# Nanobody swaps against a Tulosesus angulatus lectin-domain protein

The target was the ricin B lectin domain-containing protein from Tulosesus angulatus.

Target sequence: MPSLIHTCFLVLAAVNFAAAWDGLVGFRDELFYGPAINTNSPLQNGTPVHLGHFDGKDQAPVSARLWTLNRGPTKVKLSQSPEFCLDAGTNPTNGTLMKVWQCYDNLPAQAWYWTDDNRIALEGQGFCLDLPNGDIYIQPPQQLQIWACSTGNTNQIWKEDTI

Starting nanobody, numbered sequentially: QVQLQESGGGLVQAGGSLRLSCAASGSTSNIVFMGWYRQAPGKEREQVAGILSGRLTHYADSVKGRFTISRDNDTVYLQMNSLKPEDTAVYYCAAEKLIDLATSEEYNYWGQGTQVTVSS

Modelled complex:
Amino acid sequence: MPSLIHTCFLVLAAVNFAAAWDGLVGFRDELFYGPAINTNSPLQNGTPVHLGHFDGKDQAPVSARLWTLNRGPTKVKLSQSPEFCLDAGTNPTNGTLMKVWQCYDNLPAQAWYWTDDNRIALEGQGFCLDLPNGDIYIQPPQQLQIWACSTGNTNQIWKEDTI
Amino acid sequence: QVQLQESGGGLVQAGGSLRLSCAASGSTSNIVFMGWYRQAPGKEREQVAGILSGRLTHYADSVKGRFTISRDNDTVYLQMNSLKPEDTAVYYCAAEKLIDLATSEEYNYWGQGTQVTVSS
Repeated sequence: MPSLIHTCFLVLAAVNFAAAWDGLVGFRDELFYGPAINTNSPLQNGTPVHLGHFDGKDQAPVSARLWTLNRGPTKVKLSQSPEFCLDAGTNPTNGTLMKVWQCYDNLPAQAWYWTDDNRIALEGQGFCLDLPNGDIYIQPPQQLQIWACSTGNTNQIWKEDTI
Repeated sequence: QVQLQESGGGLVQAGGSLRLSCAASGSTSNIVFMGWYRQAPGKEREQVAGILSGRLTHYADSVKGRFTISRDNDTVYLQMNSLKPEDTAVYYCAAEKLIDLATSEEYNYWGQGTQVTVSS
């Protein structure tokens, strides 16, 4: 249990601190299907984020599929190159394609919220990380997008991909 | 540098079993993934099974329920049961290291392969 206590009350109640997730982020209950970057070109500002998958046709190494993020407010960082963040650009709208960009403090394009119902929302803007049409088998792998958050829309479900 | 050495291949009758082993040596401390691939003559290489972080396993649909992958330290195993003639192939061990994405360092390593032949 994290021991962070609100200082103004100094109560001894334990404050639960969600530990940062550092690992695979899975789409729905699909093992090994989650956000990835393509490594055929050098990592740079604007490198697309696609759905990576484990079907023998995915060329991305595991290093390109590991992310660091927290439940609640968070940046979404590449674990193996943490200077890069998931970025929604300056004018996010339905269908805006996902990329990574150099991380910056206080940048709305990189301010996400990982909700209790497993959505990765652009904080305060009403858009969620989304797999177009929920289609996990399209080749080449689809670039991820944002889309208006919708309760029950399973194209927007992103969880810790655990054993 | 990582070197991979497969063993355990051979000739077996349909319905039989084989156990493949692959030992990794060299700079093995950051191997995050190990797996088995196979290639039959005239066909593309396909993934058979993989194991991430020693725990998370994946299988091709064609082998689910018959094959089991496991890892002990730097050795990965493939237990192959209920073998069929269509399982005949050269089986390759592969490993991936974690890398810094800002570099061009080598992350994929392959064994030389071991022949598995399943007679009808």

All structures and binding outcomes here were predicted, and none was checked by experiment.

Round 1. The swaps were L52T in CDR2 and D100S and L101R in CDR3. Binder Leu52 had touched target Leu24, Phe32 and Val62, while Asp100 and the Leu101 backbone hydrogen-bonded to target Ser81. The set seemed to hurt predicted binding badly. No reliable pose emerged, perhaps because two nonpolar leucines had become polar or charged.

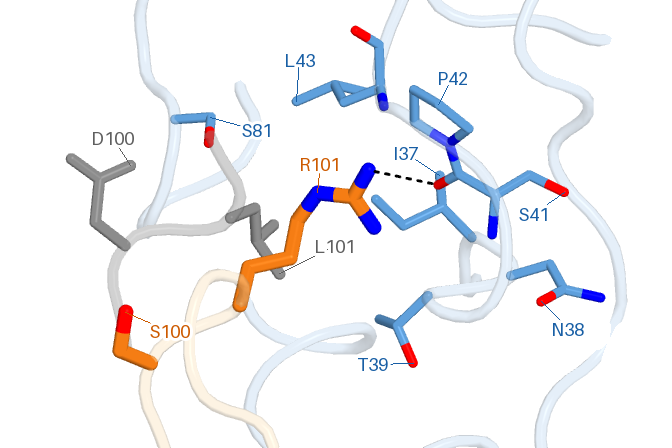
L101R and D100S near target Leu43 and Ser81, with old side chains gray, new ones orange and target residues blue. The close-ups each come from a single predicted structure, whose polar contacts are dashed; the discussion ignores those that don't recur across predictions.

Round 2. I99F, D100L and Y107W changed CDR3. The Ile99 backbone had hydrogen-bonded to target Ser63 and Gln80, Asp100 to target Ser81, and Tyr107 had rested on target Pro61. A large impairment was predicted. The binder could not be placed confidently; leucine cannot make aspartate's side-chain hydrogen bond, which may have contributed.

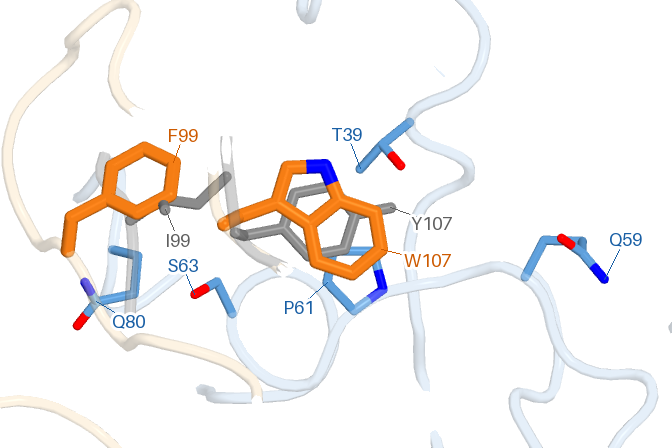
I99F and Y107W overlaid on the earlier pose, near target Pro61 and Ser63.

Round 3. R55Y, L56Y and L101A replaced Arg55, against target Ile163; Leu56, against target Leu31, Phe32 and Ile163; and Leu101, against target Ala64, Leu78 and their neighbors. The prediction flagged a large affinity loss. The pose was uncertain, possibly because alanine left Leu101's space unfilled.

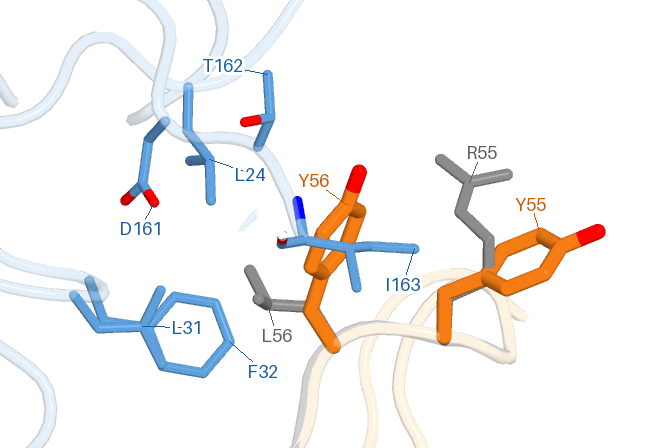
L56Y and R55Y overlaid on the earlier pose, near target Phe32 and Ile163.

Round 4. L56H, L98D, L101H and Y107W altered contacts with target Phe32, Gln80, Ala64 and Pro61, respectively. With these in the binder, predicted affinity fell sharply. No dependable pose remained, plausibly because three leucines had turned polar together.

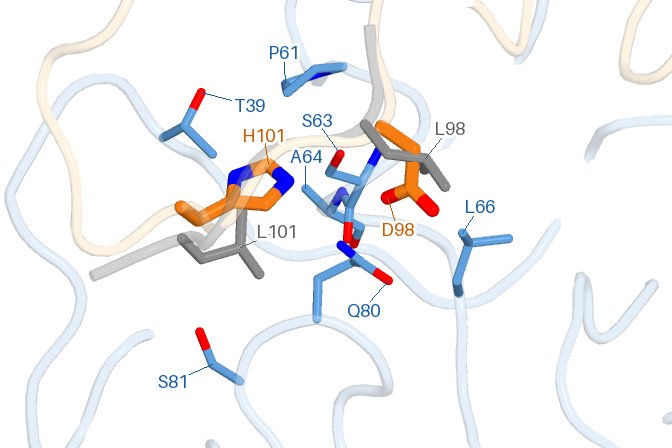
L101H and L98D overlaid on the earlier pose, near target Ala64 and Gln80.

Round 5. The swaps were L52V, R55V, H58R and L98G. The old residues had met target Val62, Ile163, Phe54 and Gln80, respectively, with His58 also hydrogen-bonding to the Phe54 backbone. The modelled hold loosened greatly. Placement was unresolved, and the three shorter side chains may have cost packing.

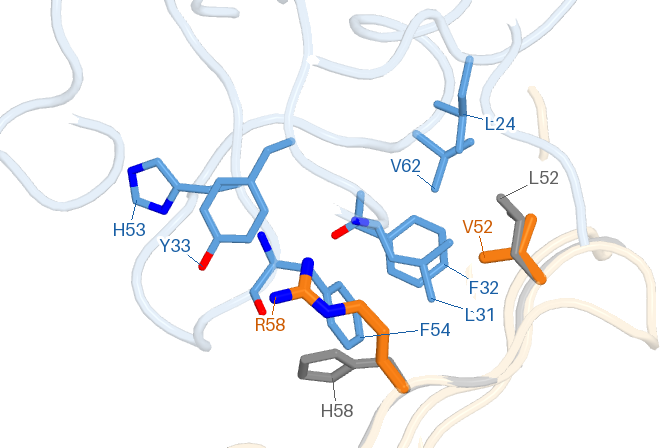
H58R and L52V overlaid on the earlier pose, near target Phe32 and Phe54.

Round 6. G50Y, L56P, L98D and Y107R came together. Gly50 had grazed target Phe54, and the others had touched target Phe32, Gln80 and Pro61, respectively. The set appeared to damage predicted binding severely. There was no trustworthy pose to inspect, though proline might have distorted CDR2.

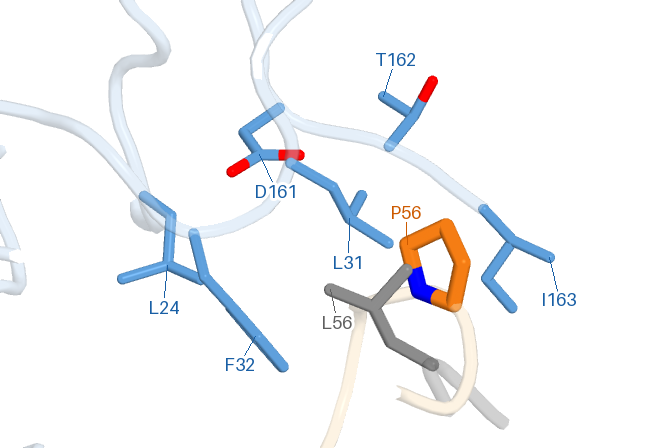
L56P overlaid on the earlier pose, near target Leu31, Phe32 and Ile163.

Round 7. L52M, R55T, K97L and L98W replaced residues touching target Val62, Ile163, Ser63 (only lightly) and Gln80, respectively. The computed result was a major impairment. No convincing pose was found, perhaps because tryptophan was too bulky for position 98.

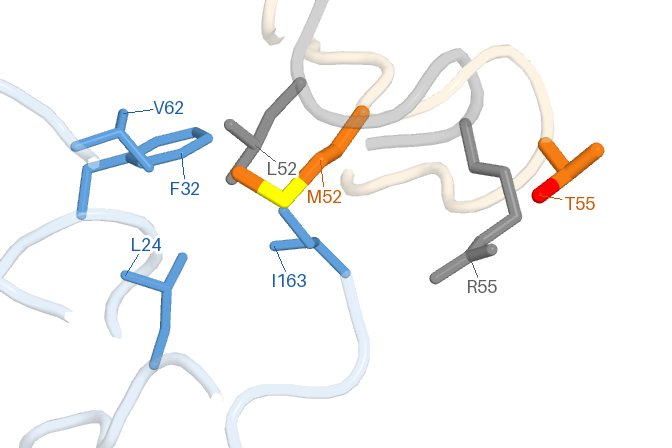
L52M and R55T near target Phe32, Val62 and Ile163.

Round 8. The swaps were F33L, T57I, I99V and A102T. Phe33 in CDR1 had lain against target Phe54 and Val62, and the Ile99 backbone had bonded to target Ser63 and Gln80. Thr57 had only brushed target Leu31, and Ala102 target Ser81 and Glu83. The prediction flagged an affinity gain, and all four swaps were carried forward in the best design so far. Thr102 now reached target Leu43 and Phe84, Leu33 kept target Val62, Val99 kept the Ser63 bond, and Ile57 grazed target Phe32. Binder Glu96 and Leu98 gained target Val62, while Leu101 traded target Leu78 for Leu43. Added nonpolar packing by CDR3 may have outweighed the lost contacts, but no single swap could be credited.

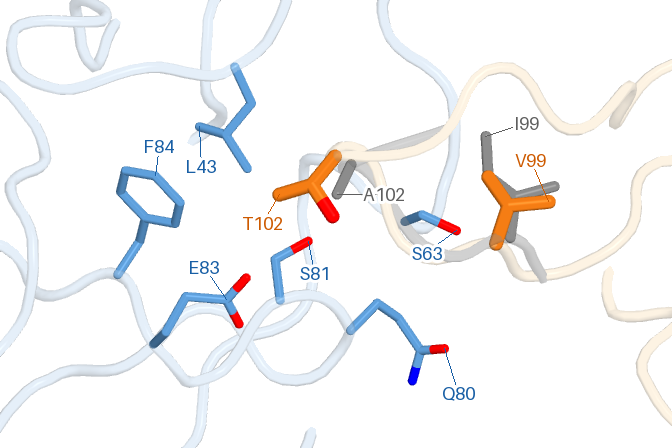
A102T and I99V near target Leu43, Ser63 and Phe84.

Round 9. Of I31L, G54E, D100P and S104D, only D100P changed a steady contact: Asp100 had hydrogen-bonded to target Ser81, close to the like-charged target Glu83. With these swaps, predicted affinity fell. Pro100 merely brushed target Gln80 and Ser81, the other three made no steady contact, and binder Thr102 lost target Phe84. The hydrogen bond may have been worth more than relief from charge repulsion.

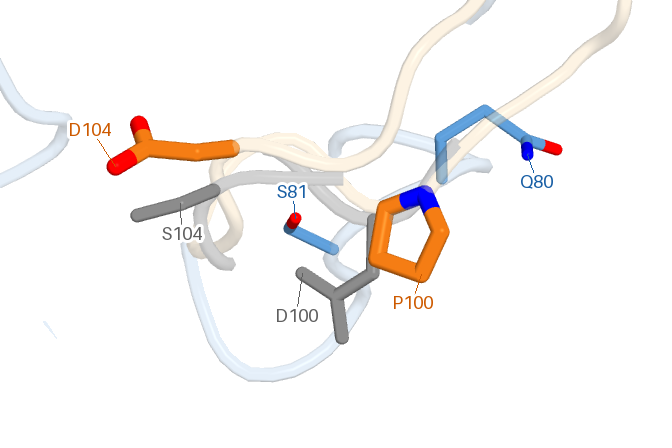
D100P and S104D with target Gln80 and Ser81.

Round 10. The swaps were H58Y, D100P and N108F. His58 had bonded to the target Asp55 backbone and Asp100 to target Ser81, while Asn108 had no steady partner. The modelled hold loosened markedly. The binder shifted, setting Tyr58 on target Phe32 and Phe108 on target Gly56. Proline again removed the Ser81 bond, a plausible part of the loss.

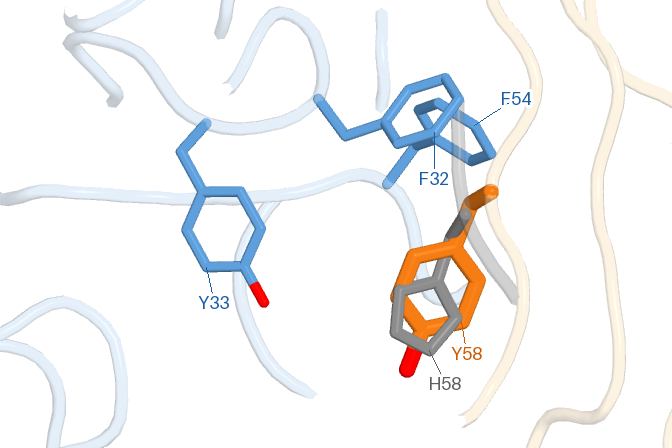
H58Y near target Phe32 and Phe54, with the old binder overlaid on the new pose.

Round 11. The swaps were G54E, H58Y and T102S. Gly54 had no steady partner, His58 had bonded to target Asp55, and Thr102 had touched target Leu43 and Phe84. The set seemed to help predicted binding, and all three joined the best design so far. Tyr58 lay against target Asp55 and Gly56, Ser102 kept target Leu43, and Glu54 made no steady contact. Binder Gln47 gained a hydrogen bond to target Gln59, and binder Ser53 reached target Ile163. Tyrosine's broad ring may have suited this target loop, but round 10 suggested that its value depended on the accompanying swaps.

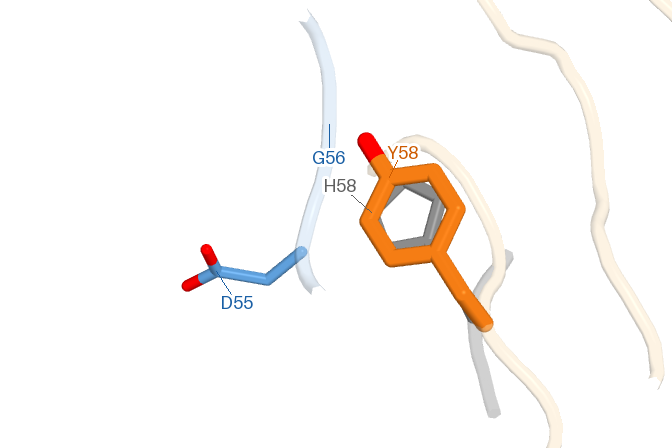
H58Y beside target Asp55 and Gly56.

Round 12. Y58R, K97Y and L101T followed. Tyr58 had covered target Asp55 and Gly56, Lys97 had grazed target Ser63, and Leu101 had sat among target Ile37, Leu43, Ser63 and Ala64. A severe impairment was predicted. The pose was unreliable; threonine was perhaps too short and polar for that largely nonpolar site.

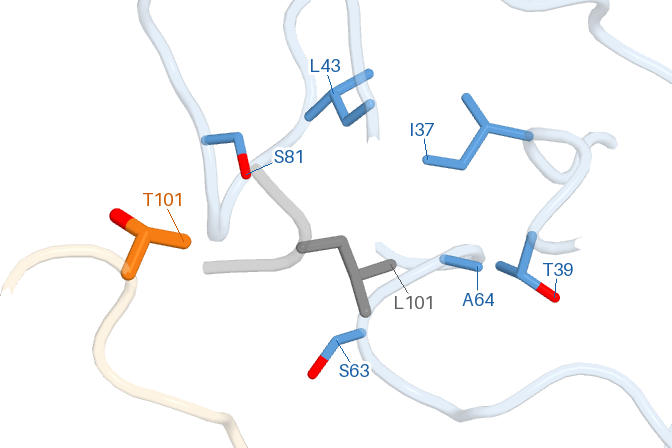
L101T overlaid on the earlier pose, near target Ile37, Leu43 and Ala64.

Round 13. The swaps were L33A, E96D, L98I and L101S. Binder Leu33, Glu96 and Leu98 had all touched target Val62, with Glu96 also bonding to its backbone, and Leu101 had met target Ile37 and Leu43. The prediction flagged a steep affinity loss. No firm placement emerged, possibly because shorter or reshaped side chains weakened both patches.

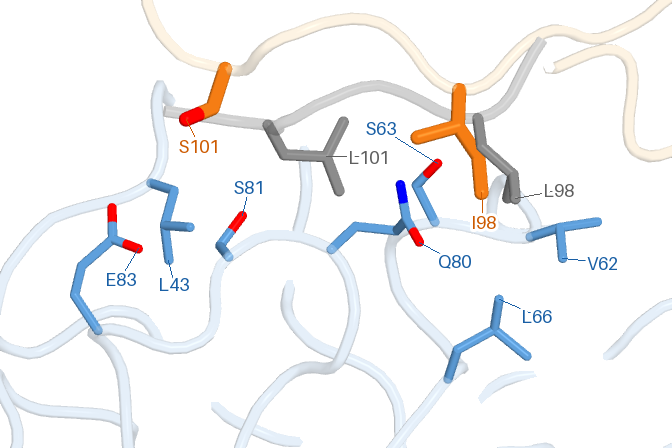
L101S and L98I overlaid on the earlier pose, near target Leu43 and Val62.

Round 14. The swaps were L56I, I57F, V99S and L101I. Leu56 had contacted target Leu31, Phe32, Phe54 and Ile163, and Ile57 had grazed Phe32. The Val99 and Leu101 backbones had bonded to target Ser63 and Ser81, respectively. With these changes, predicted affinity dropped sharply. Ile56 only brushed target Phe32, although Phe57 reached Phe32 and Phe54. Ser99 kept its bond, and Ile101 stayed packed while the backbone bond to target Ser81 passed to binder Ser102. Isoleucine branches nearer the backbone than leucine and may have fitted poorly, especially at 56.

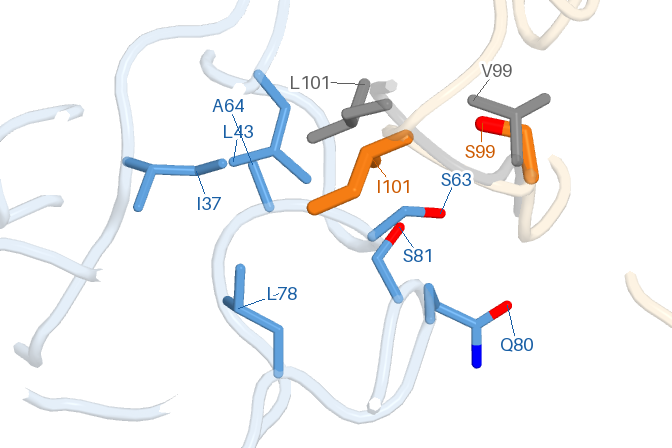
L101I and V99S near target Leu43, Ser63 and Ser81.

Round 15. V32I, Y58K and S102T changed residues touching target Val62, the Asp55–Gly56 pair and Leu43, respectively. The modelled hold became much looser. Ile32 and Thr102 kept those partners, but Lys58 turned to target Phe32 and the Phe54 backbone. The Gln47 bond to target Gln59 vanished, as did Ser53's contact with target Ile163 and Leu98's with target Val62, which together may explain the loss.

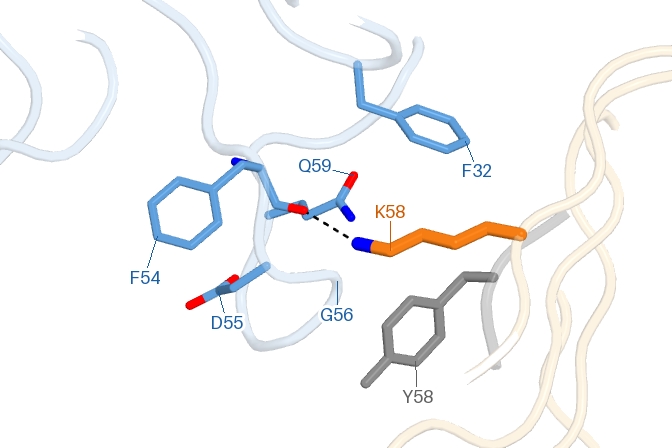
Y58K near target Phe32, Phe54 and Asp55.

Round 16. L33Y, L56N and L98F replaced three leucines. Leu33 had touched target Phe54 and Val62, Leu56 the patch around target Phe32, and Leu98 target Val62, Leu66 and Gln80. The set seemed very harmful to predicted binding. No credible pose remained, perhaps because the rings crowded Val62 and asparagine was too polar for its patch.

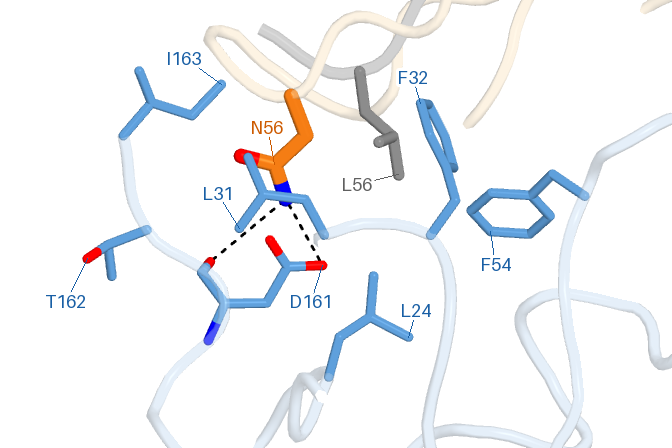
L56N near target Leu31, Phe32 and Ile163.

Round 17. The swaps were L52Q, V99I and S102N. Leu52 had touched target Val62 and Ile163, Val99 had bonded to target Ser63, and Ser102 had met target Leu43. The expected effect was a large impairment. Gln52 only skimmed target Leu24 and Val62, Ile99 kept the backbone bond, and Asn102 exchanged Leu43 for a hydrogen bond to target Glu83. That bond apparently did not repay the lost nonpolar packing.

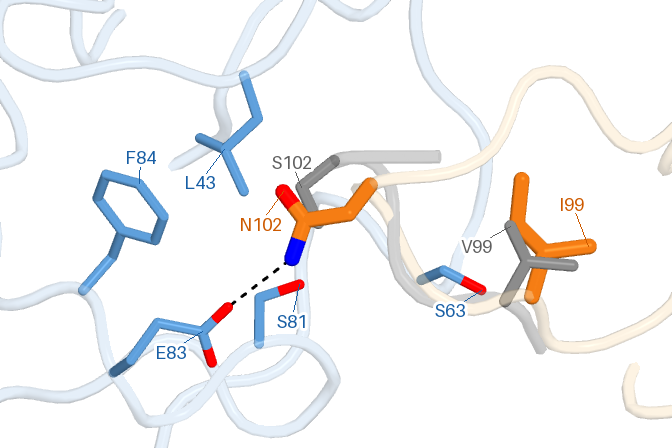
S102N and V99I near target Leu43, Ser63 and Glu83.

Round 18. L98Y, V99N and Y107W altered Leu98, against target Val62, Leu66 and Gln80; Val99, bonded to target Ser63; and Tyr107, on target Pro61. The prediction flagged a heavy affinity loss. The pose was again uncertain, and the larger rings may not have fitted.

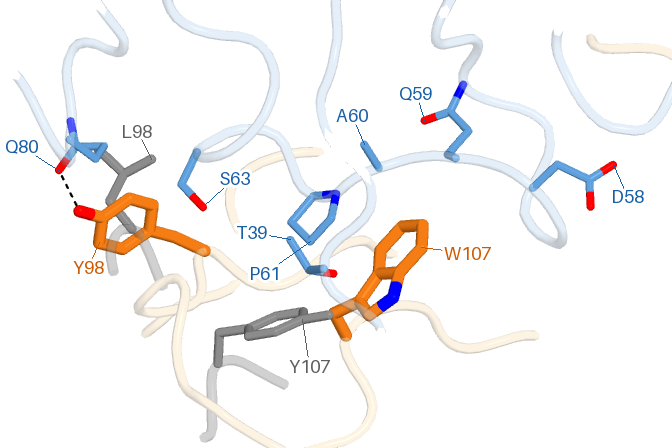
L98Y and Y107W overlaid on the earlier pose, near target Pro61 and Gln80.

The best design overall came from round 11 and carried F33L, G54E, T57I, H58Y, I99V and A102S. It was predicted to bind far better than the start, with moderate confidence in its interface.

Final sequence: QVQLQESGGGLVQAGGSLRLSCAASGSTSNIVLMGWYRQAPGKEREQVAGILSERLIYYADSVKGRFTISRDNDTVYLQMNSLKPEDTAVYYCAAEKLVDLSTSEEYNYWGQGTQVTVSS

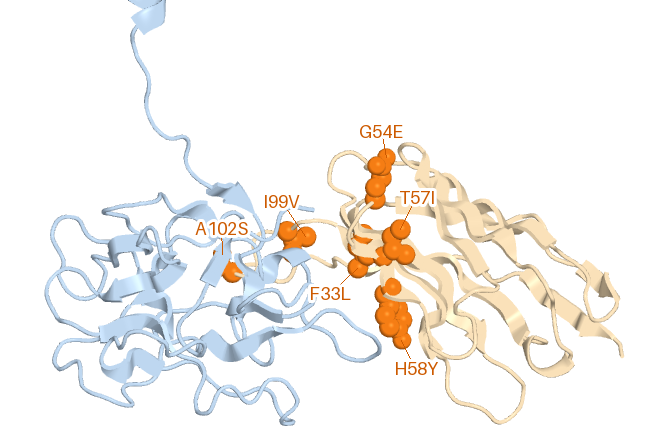
The final complex, with the target pale blue, the binder pale orange and side chains changed from the start as orange spheres.

The predictions favored leucine at binder positions 52, 56, 98 and 101. Leu52 and Leu56 together covered target Leu31, Phe32, Phe54, Val62 and Ile163, Leu98 met target Val62 and Leu66, and Leu101 sat against target Ile37, Leu43 and Ala64. Binder Val32, Leu33, Glu96 and Tyr107 added packing around target Pro61 and Val62. The favored design also had tyrosine at 58, a small hydroxyl side chain at 102, and hydrogen bonds from Gln47 to target Gln59, Asp100 to target Ser81, and the CDR3 backbone to target Ser63 and Ser81.

The predictions disfavored every set that replaced one of those four leucines, even with isoleucine, along with sets placing a positive charge at 58, removing Asp100 or replacing Tyr107. Because swaps always came in groups, each preference for a single position remained an inference.